The target was a 2Fe-2S iron-sulfur cluster binding domain-containing protein from Gammaproteobacteria.

Target sequence: MPEGASARFIGKGTTVNEEFVVRLARSGTAVTVPAGGSILYSLLTAGIEVPYACGVGICGACEQSVLSGTPEHRDFVLSEEEQAAGRVLICCAGSRTPELELDL

Starting nanobody, numbered sequentially: QVQLVESGGGSVQAGGSLRLSCAASGSTESLNLLAWFRQAPGKGREGVAVIAGQPYYNDAVKGRFTISQDNAKNTLYLQMNSLKPEDTAMYYCAAGELDEDYGGYPYGGPLDYWGQGTQVTVSS

Predicted structure:
């Protein structure tokens, strides 16, 4: 669907992410998240099982830990302190860096 | 073209209960992403509960709050039990349309419509 497939981000904010790579530290796997794409859906599509529920950054079920890189937080759950501690909701977060390393 | 109006806020002692209502009017037939948010003074807006196919809750309220809807009345509810002073906030309802999924997975959409809020104050 060329024109009807718009890049939509979920959560708060107005910035659409460019393409970036998510590296999974425990498995050694890397998954490309396309421009405007979702970390969560990119992992699920690659066959990587991760917890999720609401998909909109409200419930917190999709939380993961960031080991390196700088996420673009779009959730409505984590405080600034929790974000600084490396917590991220992957259903709605993007990345400010070309790569993001998750503790998976 | 959609209006959301919250009601049912007020002051209550800790341990008490309140039921918030959100009446929707206008072109509501496609609205299937329905949520409650809250914002305390000096804090960012926080998600409380959402219906996205089924209900989901922020851990801070799970087991105490219940989100529900009455399609016949176009009304979204938040039943708040065992209230704590930390629940003090302006509460907002929001609505949108779930987006088309990618590869068969559910995909959240934007919350296009927001109410003006109703204040909940919980005293210790």
């Amino acid at each position: 669907m060329p024109e009807g497939a718009s890049a939509r981000f979920i959560g708060k904010g107005t910035t659409v992410n460019e393409e970036f790579v998510v590296r999974l530290a425990r498995s050694g796997t890397a998954v490309t998240v396309p421009a405007g794409g979702s970390i969560l859906y990119s992992l699920l599509t690659a066959g990587i099982e991760v917890p999720y529920a609401c998909g909109v950054g409200i419930c917190g079920a999709c939380e993961q830990s960031v080991l390196s890189g700088t996420p673009e937080h779009r959730d409505f759950v984590l405080s600034e302190e929790e974000q600084a501690a490396g917590r991220v909701l992957i259903c709605c977060a993007g990345s400010r860096t070309p790569e993001l390393e998750l503790d998976l | 073209q959609v209006q959301l109006v919250e009601s049912g806020g007020g002051s209550v002692q800790a341990g008490g209960s309140l039921r918030l209502s959100c009446a929707a009017s206008g072109s509501t037939e496609s609205l299937n992403l329905l949520a409650w948010f809250r914002q305390a003074p000096g804090k960012g807006r926080e998600g409380v509960a959402v219906i996205a196919g089924q209900p989901y809750y922020n851990d801070a309220v799970k087991g105490r709050f219940t989100i529900s809807q009455d399609n016949a009345k176009n009304t979204l509810y938040l039943q708040m039990n065992s209230l704590k002073p930390e629940d003090t906030a302006m509460y907002y309802c929001a609505a949108g349309e779930l987006d088309e999924d990618y590869g068969g997975y559910p995909y959240g959409g934007p919350l296009d419509y927001w109410g003006q809020g109703t204040q909940v104050t919980v005293s210790s």

None of these binders was made or assayed, so every structure and binding effect is a computed prediction.

The first variant, P110N in CDR3, was predicted to be helpful and became the baseline. The proline had rested against target R8, whereas the asparagine met target F9 in a shifted pose. Removing the rigid proline ring may have let the loop settle differently.

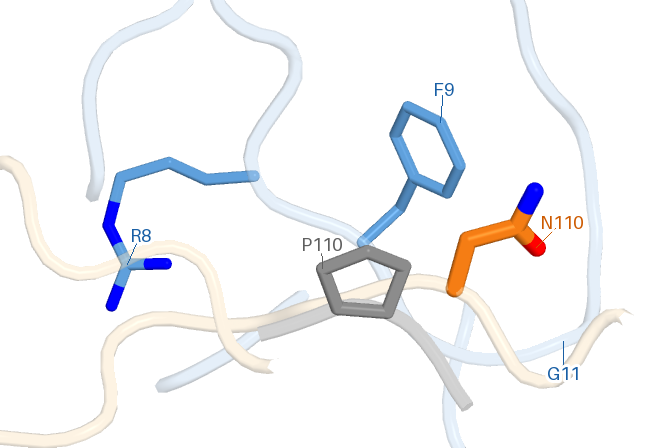
P110N near target R8, F9 and G11, with the old side chain gray, the new one orange and target residues blue. In every panel, a dashed line is a polar contact in that particular model; the text goes by what most predictions agree on, which may be fewer bonds.

V50Y with Y57I, both in CDR2, was predicted to be very harmful. Binder V50 had nestled against target V56 and I58, and Y57 had grazed target C59. The variant could not be placed reliably, leaving its contacts unknown, though tyrosine may have been too large for the valine's hydrophobic site.

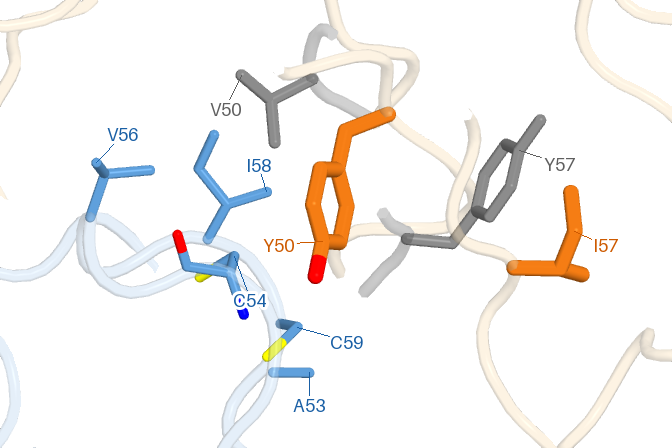
V50Y and Y57I near target A53, C54, V56, I58 and C59.

Another CDR2 pair, Y56N and N58D, was predicted to bind much more weakly. Binder Y56 had covered target A53 and C54, while N58 had brushed target I58, C59 and V77. No dependable pose emerged; either the lost ring or the added negative charge could have been responsible.

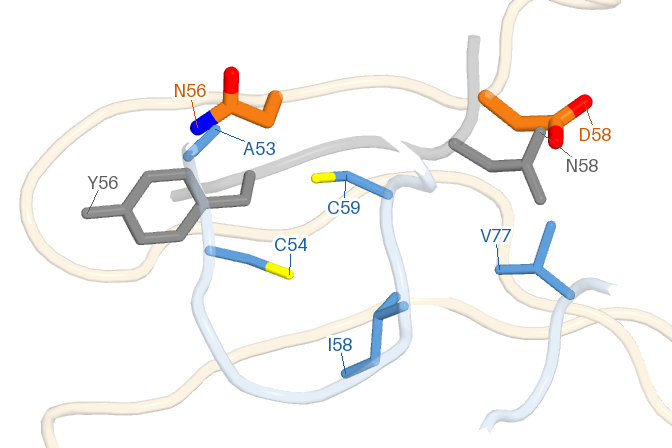
Y56N and N58D with target A53, C54, I58, C59 and V77.

In CDR3, D101G with L111W was predicted to be advantageous, and both were kept. Position 101 had no lasting contact before or after. Binder L111 had leaned on target I10, but tryptophan reached target I58 and F76. Its broad ring plausibly suited these hydrophobic partners, although neither mutation was tried alone.

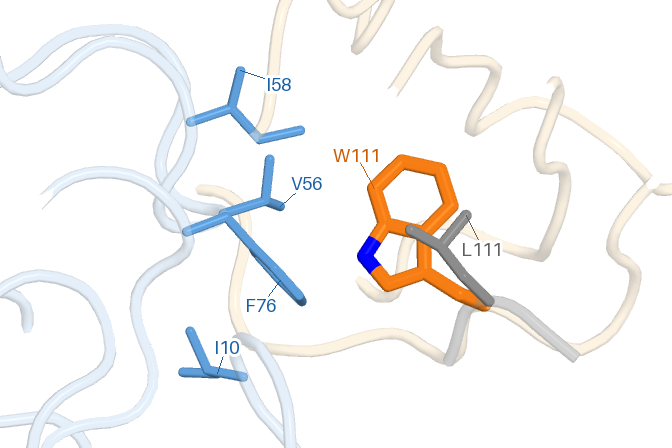
L111W among target I10, V56, I58 and F76.

A52V and D59L in CDR2 were predicted to be harmless, but the baseline stayed. Position 52 still only skimmed target C54, as did position 59 with target C59, so the added hydrophobic surface apparently found little to cover.

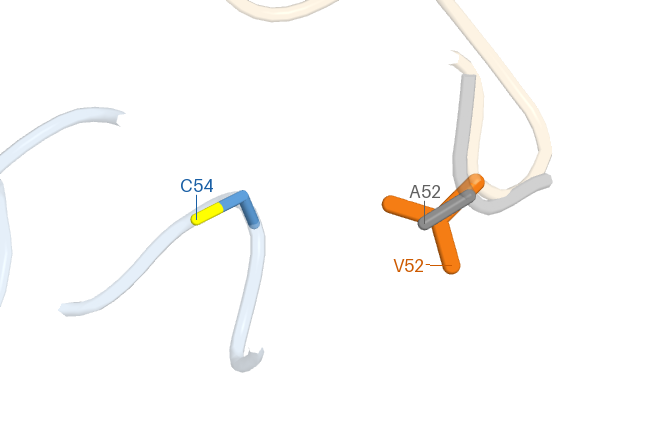
A52V beside target C54.

Pairing A52W with Y56S was predicted to be damaging. Despite its size, the tryptophan merely grazed target C54, and serine kept the tyrosine's contact with target C54 but not A53. The pose moved, parting binder Y107 from target Y41. A ring at 52 seemingly could not replace the one at 56.

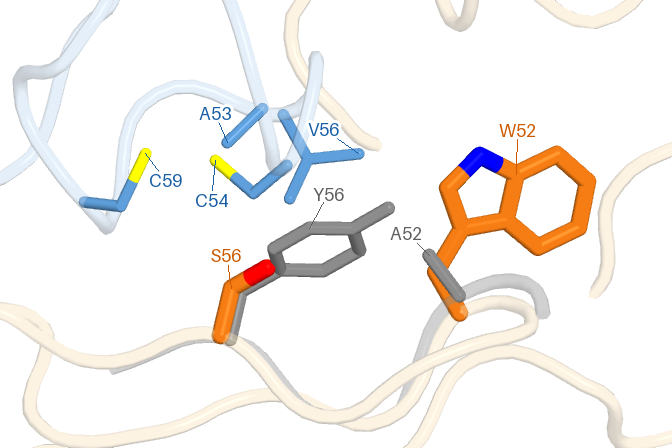
Y56S and A52W near target A53, C54, V56 and C59.

The CDR1 mutation T28I was predicted to be neutral and was not kept. Neither threonine nor isoleucine engaged the target consistently, which probably explained the indifference.

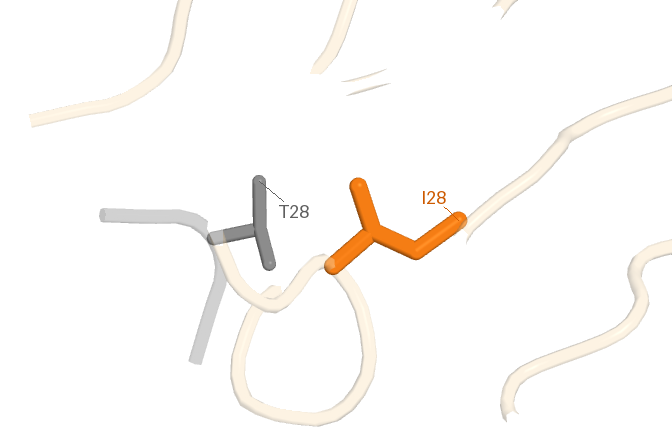
T28I, with no target residue close enough to draw.

A variant combining A52V, D59L, E97R and E100Y was predicted to bind more tightly and became the baseline. Binder V52 brushed target V56 as well as C54, and L59 remained marginal at target C59. In CDR3, position 97 gave up a faint contact with target R8, and 100 still had no steady partner. Elsewhere, binder L98 gained target V56 while W111 lost target I58. Since the CDR2 pair alone had been neutral, the CDR3 mutations probably contributed, perhaps by reshaping their loop.

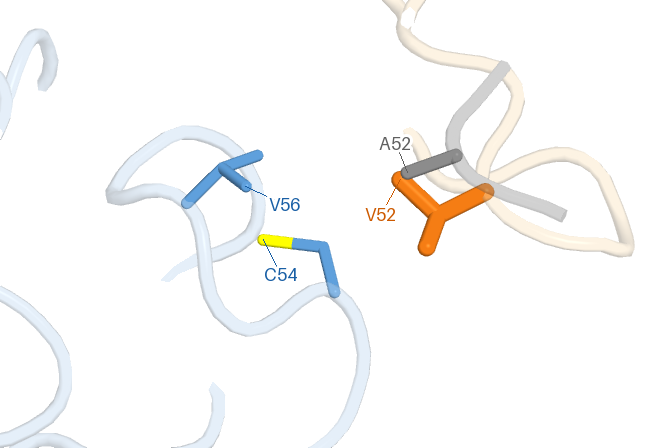
A52V with target C54 and V56.

Together, L33I, L98K, Y102F and G109V were predicted to be harmful. Binder positions 33 and 98 loosened their hold on target V56 as V109 and V52 closed on it. Binder Y102 had hydrogen-bonded through its backbone to target Y41 and lain against T45; F102 bonded to the backbone of target G36 instead. In the shifted pose, binder Y105, P106 and Y107 lost target T45, Y52 and Y41 respectively, which may have outweighed the gains.

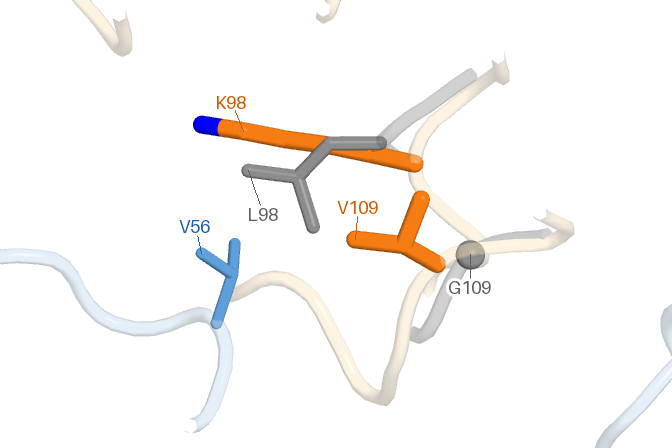
G109V and L98K near target V56, with the old binder laid onto the new pose.

Weaker binding was predicted for Y57R with N58F. Both CDR2 positions had made only glancing contacts; now arginine hydrogen-bonded to the backbone of target A53, while phenylalanine found no steady partner. Binder L59 took over target A53 and C54 from Y56, V50 lost target V56, and W111 regained target I58. The new contacts apparently did not repay those lost.

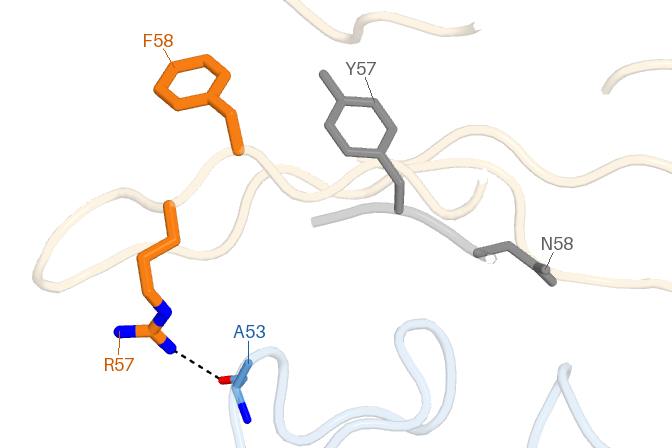
Y57R and N58F near target A53, with the old binder superposed on the new pose.

G101K with P106Y was predicted to be damaging. Position 101 lost a light touch on target Y41, and position 106 traded firm contact with target Y52 for a slight one with S38. The pose shifted, separating binder Y105 from target T45 and Y107 from target Y41. Proline may have helped hold these tyrosines against the target helix.

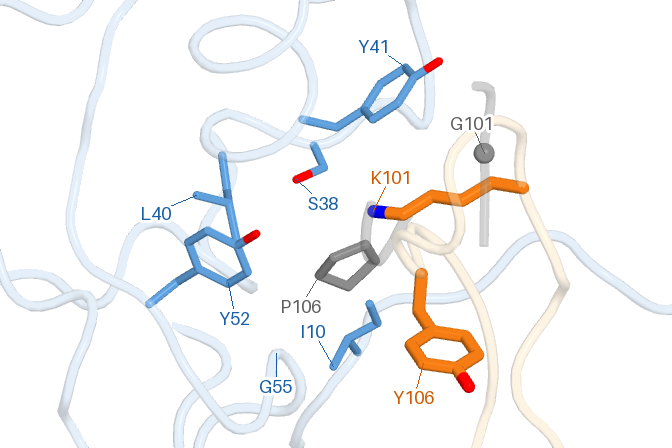
P106Y and G101K near target residues including S38, Y41 and Y52.

The variant Y56R with N58S was predicted to bind far more weakly. Arginine still lay against target A53 and C54, and serine, like asparagine, made only faint contacts. The contacts did not explain so large a loss, though a flexible, charged side chain might suit this nonpolar patch poorly.

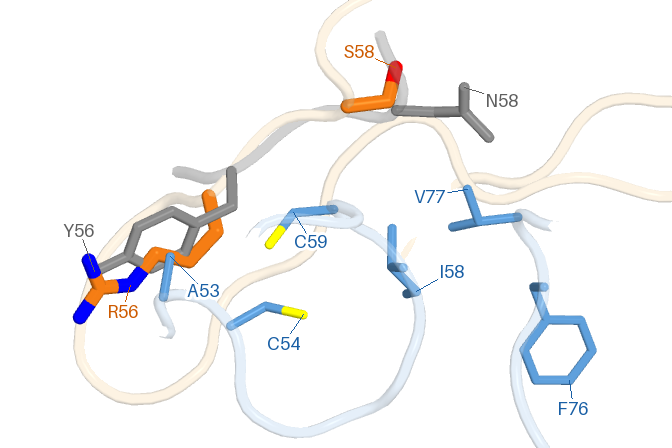
Y56R and N58S with target A53, C54, I58, C59, F76 and V77.

P106K and G109V were predicted to be harmful together. Lysine gave up the proline's contact with target Y52 and only skimmed S38 and Y41, while valine met target V56. As the pose moved, binder Y102 and Y107 lost target Y41 and Y105 lost target L44, again suggesting that the helix contacts mattered.

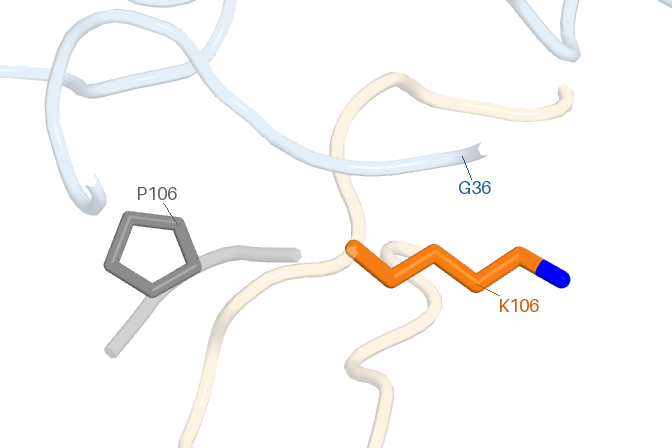
P106K near target G36, with the old binder overlaid on the new pose.

V50M with G109I was predicted to be severely damaging. Methionine retained the valine's partners, target V56 and I58. Glycine had grazed target F9 and I10, but isoleucine pressed against target V56, and the pose shifted. Two enlarged side chains may have crowded the same spot.

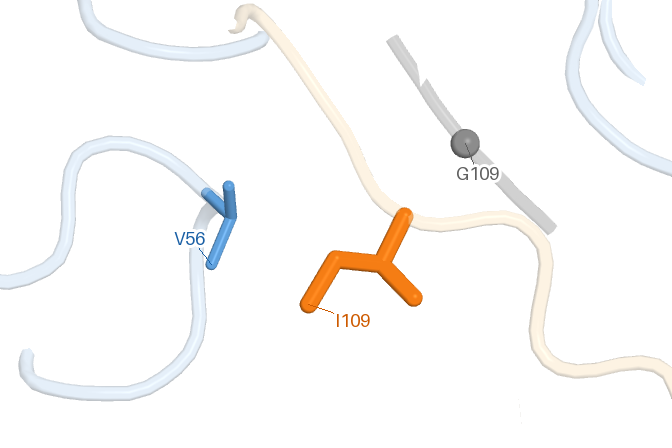
G109I beside target V56, with the old binder laid onto the new pose.

E29S in CDR1 was predicted to be tolerated and left the baseline unchanged. Neither residue held a steady contact, so the negative charge there seemed dispensable.

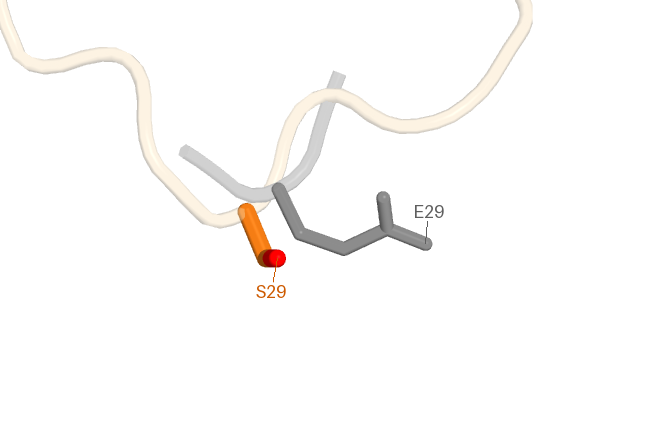
E29S, with no target residue near enough to show.

Tighter binding was predicted for L33M with L98I, and both were carried forward. The two leucines had shared target V56; isoleucine stayed there while methionine reached target I10. Spreading these hydrophobic side chains over separate partners may have improved the fit.

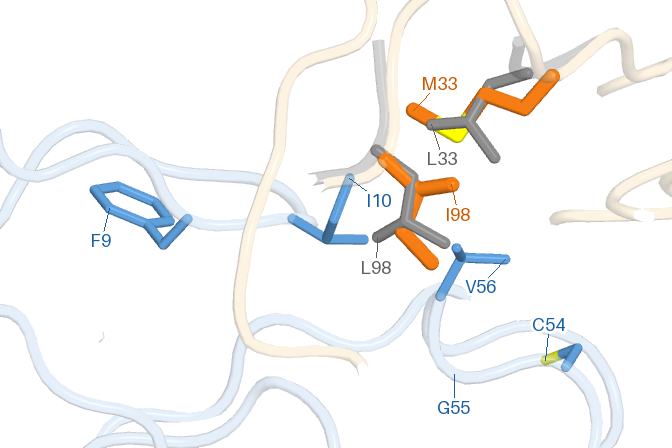
L98I and L33M among target F9, I10, C54, G55 and V56.

The combination of E29S, L31F, M33L and I98T was predicted to be very harmful. Positions 29 and 31 still lacked steady contacts. Binder L33 returned from target I10 to V56, which the smaller, polar T98 scarcely reached. The pose shifted, and binder V52, Y105 and P106 lost target C54, T45 and Y52 respectively. Poorer hydrophobic packing was a plausible cause, though no single mutation could be blamed.

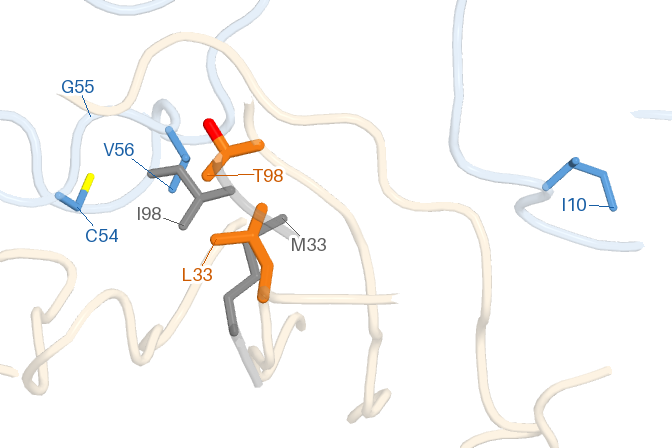
I98T and M33L with target I10, C54, G55 and V56.

G109T alone was predicted to be harmless but was not adopted. In this baseline, glycine formed backbone-to-backbone hydrogen bonds with target F9 and I10; threonine instead sat against target V56, apparently an even exchange.

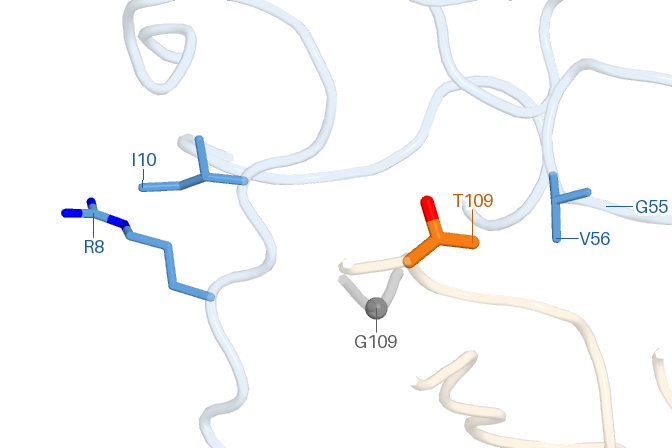
G109T near target R8, I10, G55 and V56.

The best design carried L33M, A52V, D59L, E97R, L98I, E100Y, D101G, P110N and L111W. It was predicted to bind far more tightly than the start, with a confidently modelled interface.

Final sequence: QVQLVESGGGSVQAGGSLRLSCAASGSTESLNMLAWFRQAPGKGREGVAVIVGQPYYNLAVKGRFTISQDNAKNTLYLQMNSLKPEDTAMYYCAAGRIDYGYGGYPYGGNWDYWGQGTQVTVSS

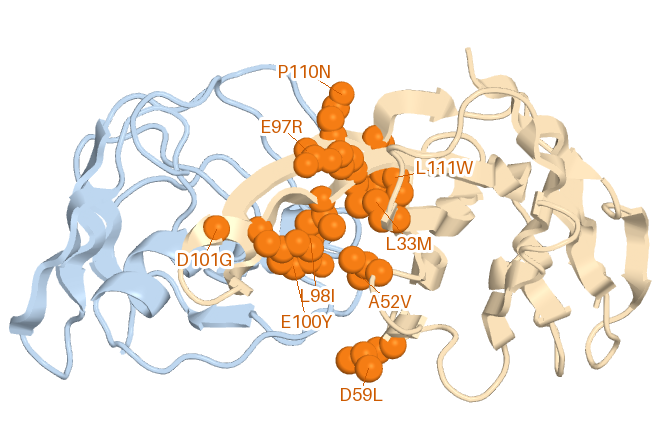
The whole final complex, with the target pale blue, the binder pale orange and side chains that differ from the start as orange spheres.

Against this target, the predictions favored closely fitted hydrophobic side chains on its loops. Aliphatic binder residues supplied part of that cover: M33 on target I10, V50 on target V56 and I58, V52 on target C54, and I98 on target V56. Rings extended it, with binder Y56 on target A53 and C54, W111 on target V56 and F76, and framework F37 on target I58 and F76. Binder Y102, Y105 and Y107 lined the target helix bearing Y41, L44 and T45, while binder P106 met target Y52. Backbone hydrogen bonds joined binder G47 to target F76 and binder G109 to target F9 and I10.

The predictions disfavored variants that enlarged binder V50, replaced Y56, Y57, N58 or P106, put a polar or charged residue at 98, or placed valine or isoleucine at 109, where threonine was tolerated. These warnings all came from combined mutations, so individual blame remained uncertain. Overall, the predictions favored extending hydrophobic contact while keeping the CDR3 tyrosines on the target helix.